# Interface swaps in a minibinder against ribosomal protein bS18 acetyltransferase

The target is a bacterial [ribosomal protein bS18]-alanine N-acetyltransferase: MTRIFIREMTVSDIPEVTAIENESFSTPWTEASFFSEINNPASICRVALSGDSLIGYVCASCILDEGHILNLAVRPDYRRKGIGRMLALSILKELRSCGCKKIFLEVRASNTAAIRLYESAGFRMLGLMRGYYFLPKEDAVIMGLQLH

The starting design is a 93-residue minibinder: SEEEVIKMAYRIKRVVRRNHGMASLEDFVQLIRNAIQSSLRFRPYRSVKVEFEREDDDSMYVYILAQDDDGEWEPAEEAYVYFEDGEWFIEFN

Predicted complex (target, then binder):
Amino acid sequence: MTRIFIREMTVSDIPEVTAIENESFSTPWTEASFFSEINNPASICRVALSGDSLIGYVCASCILDEGHILNLAVRPDYRRKGIGRMLALSILKELRSCGCKKIFLEVRASNTAAIRLYESAGFRMLGLMRGYYFLPKEDAVIMGLQLH
Amino acid sequence: SEEEVIKMAYRIKRVVRRNHGMASLEDFVQLIRNAIQSSLRFRPYRSVKVEFEREDDDSMYVYILAQDDDGEWEPAEEAYVYFEDGEWFIEFN
């Protein structure tokens, strides 16, 4: 069984991260966006590896006491194996270390798998934002978590 | 407060990363408005608000205001929204 390893995202990871991003989202981040986040001191970006294969990533920010999960994806052939939850729990640990007290995120209302994943990590639904997403237009579920 | 201004500015900067494909100022501004409204509704900021000032079809100012000790709203941050070479941009001063 190949072990899953989580480490900091680096600039050399961006091509593989972007490939997963393009497969995962209808409005994907660009390589420039990932480059910007890696170089932002308020941001924390991690990748998940199975052996030498990059299979997922998470990007988050901590601004003062407020955190935000900005992006999380798992390569399609590795989904529903707990890797998304591993990434979410890993980034929450990092956000706590940064001094964040409250963490927020948005997710497309149709993405029931992600909603369940975040609920399993301790997030709760705070409400809906109508027409929040574009391409296609869709409501967002807003979720929050208070850290101890 | 100054902290709420910082948090709001950061929020606005991040939401636009999924904007490549937007054709109009109205759609781009709505993306920004969505970020502001989600923050004001669910991250109960009390002393910050955001105002928009349309300049023309391809540009707009965004002002983040902070409430002072007397309860008056003062500009604290300014950003410029514009269209260039087929893409929308937002820049903070």
């Amino acid at each position: 069984m190949t072990r899953i390893f989580i480490r900091e995202m680096t600039v050399s990871d961006i091509p593989e991260v972007t490939a997963i991003e393009n497969e995962s989202f209808s409005t994907p981040w660009t390589e420039a966006s990932f480059f910007s986040e890696i170089n932002n001191p308020a941001s924390i970006c991690r990748v998940a590896l199975s052996g030498d294969s990059l299979i997922g990533y998470v990007c988050a920010s901590c601004i003062l006491d407020e955190g935000h999960i900005l992006n999380l994806a798992v390569r399609p052939d590795y989904r529903r194996k707990g890797i998304g939850r591993m990434l979410a729990l890993s980034i929450l640990k990092e956000l706590r270390s940064c001094g964040c007290k409250k963490i927020f995120l948005e997710v497309r209302a149709s993405n029931t798998a992600a909603i369940r994943l975040y609920e399993s990590a301790g997030f709760r639904m705070l409400g809906l934002m109508r027409g929040y997403y574009f391409l296609p237009k869709e409501d967002a579920v807003i979720m929050g978590l208070q850290l101890h | 407060s100054e902290e709420e201004v910082i948090k709001m500015a950061y929020r606005i900067k991040r939401v636009v990363r999924r904007n490549h494909g937007m054709a109009s100022l109205e759609d781009f501004v709505q993306l920004i408005r969505n970020a502001i409204q989600s923050s004001l509704r669910f991250r109960p900021y009390r002393s910050v608000k955001v105002e928009f000032e349309r300049e023309d079809d391809d540009s707009m100012y965004v002002y983040i205001l902070a409430q002072d000790d007397d309860g008056e709203w003062e500009p604290a941050e300014e950003a410029y929204v514009y269209f260039e070479d087929g893409e929308w941009f937002i820049e903070f001063n």

The binder's helix 1 runs from target I63–E66 to target T27–T30, forming salt bridges with acidic side chains along the way. Helix 2 lies against a largely hydrophobic target surface that includes L126, M129, Y132, F134 and I142, and the following loop meets target E66 and F104.

All structures and binding effects come from computational prediction, not measurement. Each trial applies several swaps together to the baseline, the best design so far. Swaps always refer to binder residues.

## The two helices

Trial 1 combines H20Q with A35Q and ranks far worse. In the baseline, binder H20 in helix 1 rests on target P28 and T30, while binder A35 in helix 2 only grazes target Y132. The variant cannot be placed reliably on the target, so there are no new contacts to explain the drop.

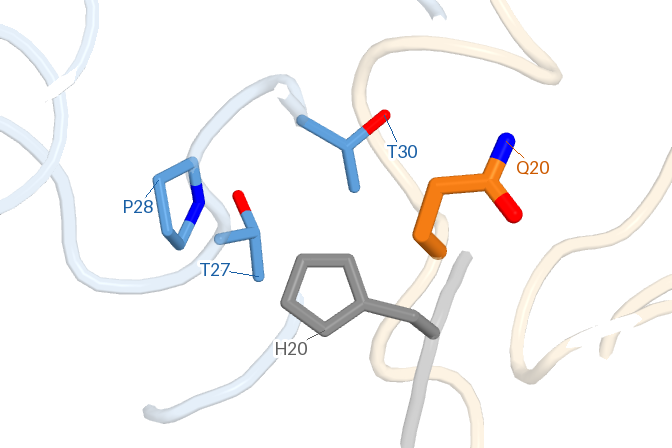
H20Q beside target T27, P28 and T30, with the old side chain gray, the new one orange and target residues blue. Dashes in these pictures mark polar contacts in a single prediction; only those that persist from model to model count as bonds in the text.

Trial 2 makes R17Q, A35Q and F42I, and predicted binding is improved. Binder position 17 gives up its salt bridge to target E37 and its packing against target W29 and S33. In helix 2, Q35 reaches target M129, while I42 exchanges target M129 for L128 and keeps L126, G127 and I142. The pose shifts, and binder R11 loses its links to target H68, E106 and Y132. A better seating of helix 2 may outweigh these losses. All three swaps enter the baseline.

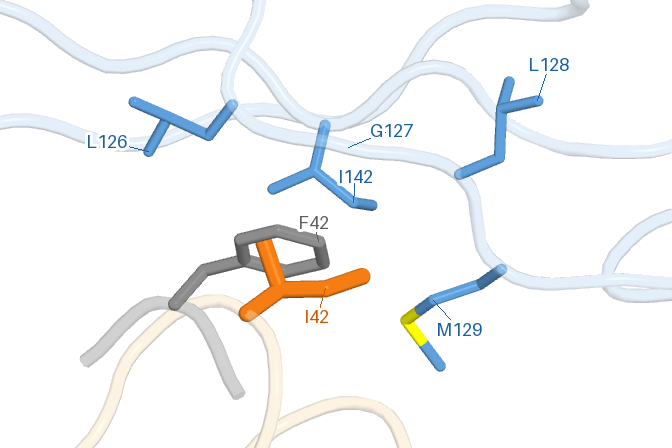
F42I against target L126–M129 and I142.

With K7R, L31V and Y45S, trial 3 is expected to be a much weaker binder. Binder R7 keeps the salt bridge to target D65 but leaves target E66, and binder V31 still touches target F134. Serine at loop position 45 lacks tyrosine's reach and loses the hydrogen bond to target E66. Releasing that glutamate may contribute to the decline.

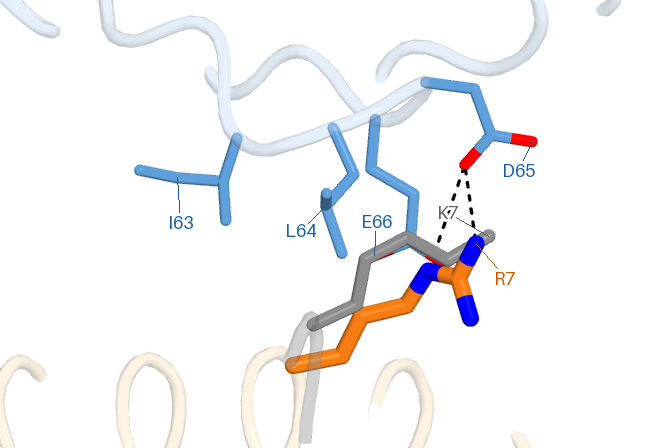
K7R beside target I63–E66.

Trial 4 introduces R11N, M22Y and Q35I, and predicted binding is greatly reduced. Binder position 11 has little contact to lose, while Y22 adds packing on target L135 and I35 on target Y132. However, the binder moves: its R14 switches salt bridges from target E37 to E106, and its I42 leaves target G127 and L128. The added packing apparently does not compensate.

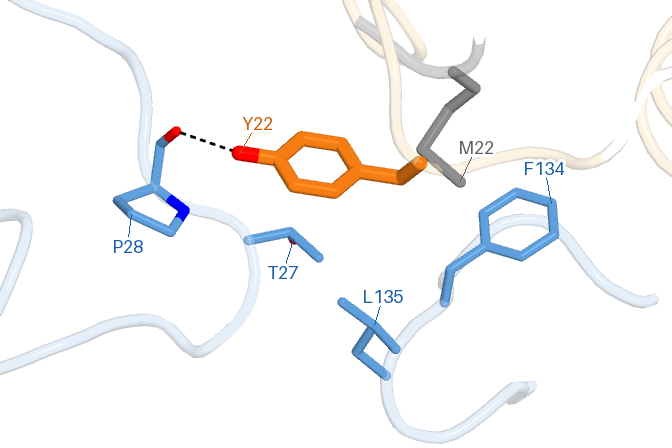
M22Y near target T27, P28, F134 and L135.

## Helix 2 and its flanking loops

Trial 5 pairs S38Q with R43I and is predicted to be beneficial. Binder Q38 keeps serine's contact with target M129 and is long enough to hydrogen-bond to the backbone of target R130. Binder I43 gives up a salt bridge to target E66 but stays on target F104 and I142, nonpolar partners that plausibly suit isoleucine. Binder Q35 also gains packing on target Y132, and binder I42 on target M129. Both swaps are carried forward, though their separate contributions are unknown.

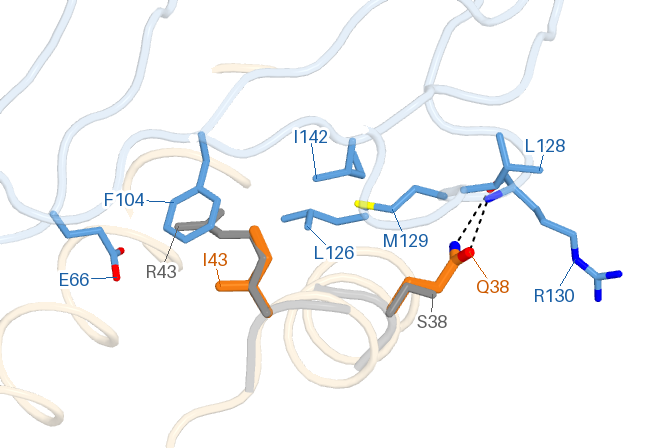
R43I and S38Q with target E66, F104, M129, R130 and I142.

Trial 6, comprising M22G, A23P and I43Y, ranks far below this baseline. Before the swaps, binder M22 lies against target T27 and F134, binder A23 has no lasting contact, and binder I43 covers target F104 and I142. No dependable pose emerges afterward. Adjacent glycine and proline could reshape the loop between the helices, but this is conjecture.

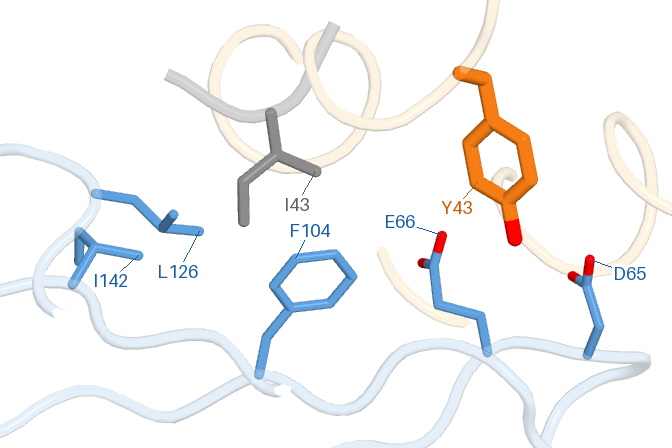
I43Y, with the variant superimposed on the earlier design's pose, near target E66, F104, L126 and I142.

In trial 7, H20Q and I43Y make predicted binding much weaker. Neither residue at binder position 20 steadily contacts the target. Binder Y43 retains target F104 and I142, adds target M129 and hydrogen-bonds to target E106. Meanwhile, binder Q35 loses target M129 and binder I42 loses target L126, suggesting that the ring disturbs neighbouring packing.

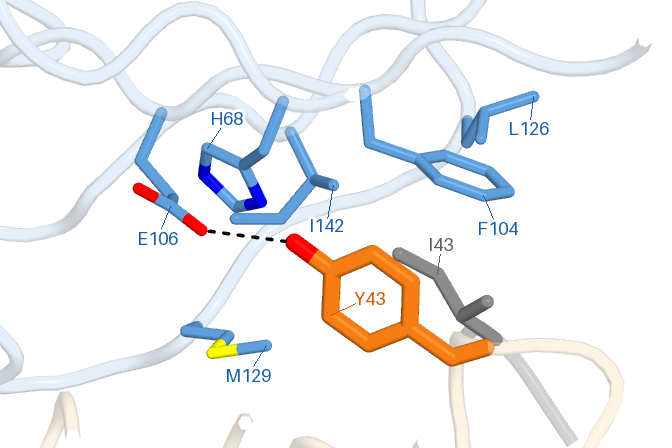
I43Y among target F104, E106, L126, M129 and I142.

Trial 8 applies Q35P, Q38D and I43K, a set predicted to be strongly deleterious. Binder P35 keeps only target M129, while binder D38 and K43 disengage and the pose shifts. Proline may distort helix 2, and the new charged side chains replace neither the bond to target R130 nor the packing on target F104 and I142.

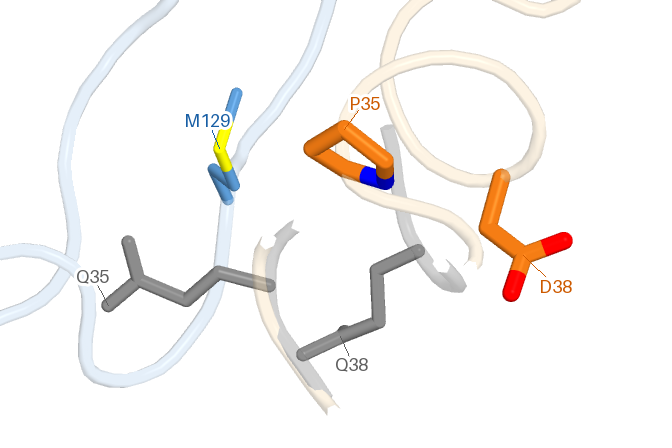
Q35P and Q38D near target M129, with the old binder superimposed on the new pose.

## Helix contacts around target I63 and Y132

Y10D, M22Y and Q35P make up trial 9, which ranks far worse. Binder Y10 spans target S61 and I63, whereas the smaller aspartate touches only I63. In a shifted pose, binder position 22 loses target F134, and binder positions 35 and 42 both lose target M129. Thinner packing along both helices is a likely cause.

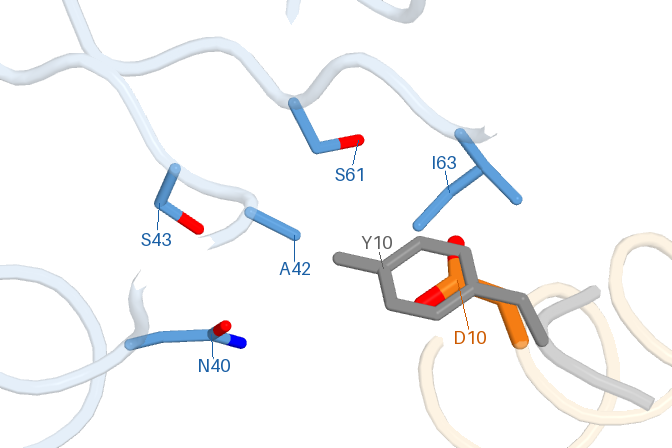
Y10D near target S43, S61 and I63.

Trial 10 carries E3D, Q35K and Q38D, and predicted binding is reduced. Binder position 3 stays on target L64, and binder K35 keeps its packing while adding a hydrogen bond to the backbone of target Y132. Binder D38 still touches target M129 but loses the bond to target R130. Aspartate is shorter than glutamine and lacks its donor group, which may explain that loss.

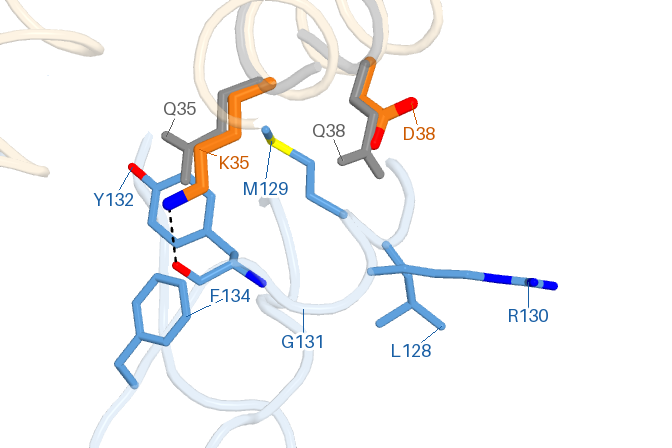
Q35K and Q38D along target L128–Y132.

After L31F, Q35F and Y45S, trial 11 has much weaker predicted binding. Binder F31 adds target Y132 to its contact with F134, and binder F35 retains target M129 and Y132. As in trial 3, binder S45 loses the bond to target E66 and binder position 43 leaves target I142. The repetition suggests that Y45 helps position the loop.

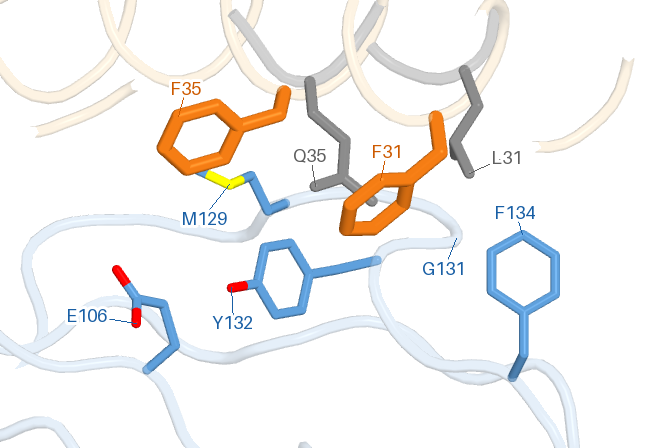
Q35F and L31F beside target M129, Y132 and F134.

## The basic face of helix 1 and the patch around target I142

Trial 12 tests K7W, R11E and M22R and ranks far worse. In the baseline, binder K7 pairs with target D65, binder R11 brushes target E66, and binder M22 rests on target T27 and F134. The variant's placement is uncertain, but removing two positive charges and adding a negative one near these acids is plausibly unfavorable.

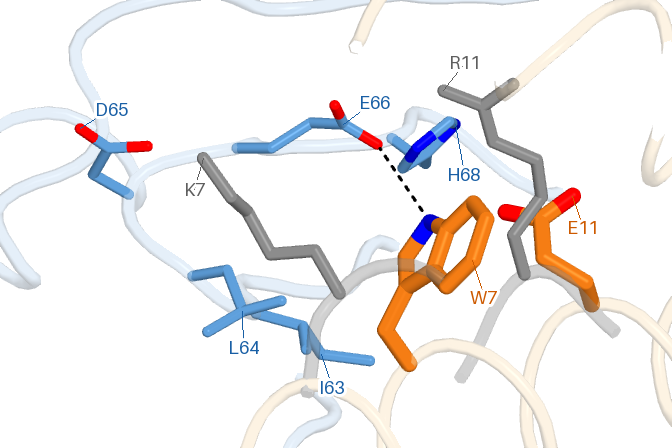
K7W and R11E near target I63–E66 and H68.

The trial 13 design, with R11M, R18H and I42L, is expected to be a far weaker binder. Binder R11 has only marginal contact beforehand, but R18 hydrogen-bonds to both the backbone and side chain of target Y132, and I42 fits against target L126–M129 and I142. Without a trustworthy new pose, the loss cannot be traced to a particular contact.

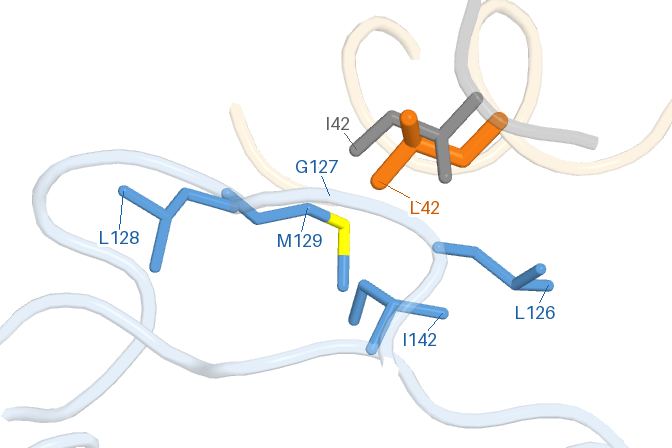
I42L against target L126–M129 and I142.

Trial 14 joins R11F to I43Y, and predicted binding is sharply reduced. Both rings reach target M129, and Y43 keeps target F104 but leaves I142. The binder repositions, breaking its R14 salt bridge to target E37 and an R18 hydrogen bond to target Y132. The larger nonpolar surfaces may be accommodated at the expense of these polar links.

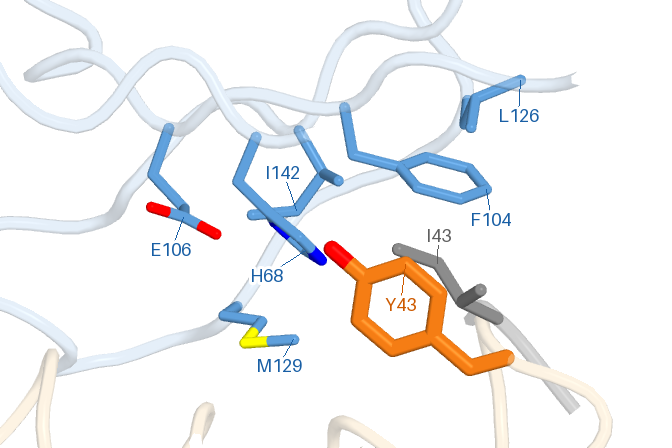
I43Y with target H68, F104, M129 and I142.

In trial 15, R18L, Q38W and Y45I are together predicted to be highly deleterious. The swaps remove hydrogen bonds to target Y132, R130 and E66, respectively. Binder W38 lies on target M129 and I142, but binder I42 loses the former and I43 the latter, so tryptophan appears to displace existing packing.

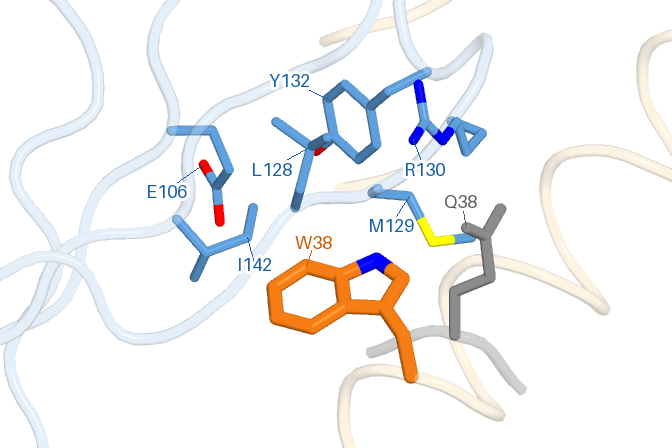
Q38W near target M129, R130, Y132 and I142.

## The complete interface

The best design comes from trial 5. It carries R17Q, A35Q, S38Q, F42I and R43I, has a confidently predicted interface, and ranks far better than the start.

Its sequence is: SEEEVIKMAYRIKRVVQRNHGMASLEDFVQLIRNQIQQSLRIIPYRSVKVEFEREDDDSMYVYILAQDDDGEWEPAEEAYVYFEDGEWFIEFN

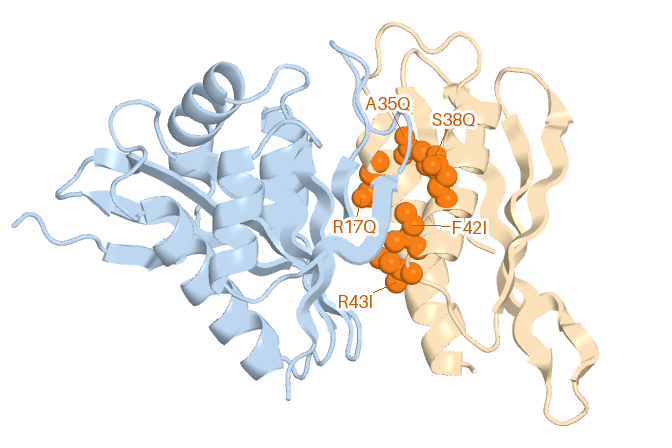
The final complex, with the target pale blue, the binder pale orange and side chains that differ from the start as orange spheres.

The predictions favor a binder with compact hydrophobic side chains at positions 42 and 43, where isoleucines cover target L126–M129, F104 and I142. Glutamines at binder positions 35 and 38 suit the edge of this patch, both packing on target M129 while Q38 bonds to the target backbone. Nonpolar binder M22 and L31 cover target F134, and aromatic Y10 lies on target S61 and I63. Long polar side chains complete the interface: binder K7 and R14 pair with target D65 and E37, and binder R18 and Y45 hydrogen-bond to target Y132 and E66.

Because no swap is tested alone, the cautions rest on combinations. The predictions disfavor binders with tyrosine or lysine at 43, proline at 35, aspartate or tryptophan at 38, or serine or isoleucine at 45. They also argue against adding bulky side chains whose new contacts come at the cost of the packing around binder positions 42 and 43.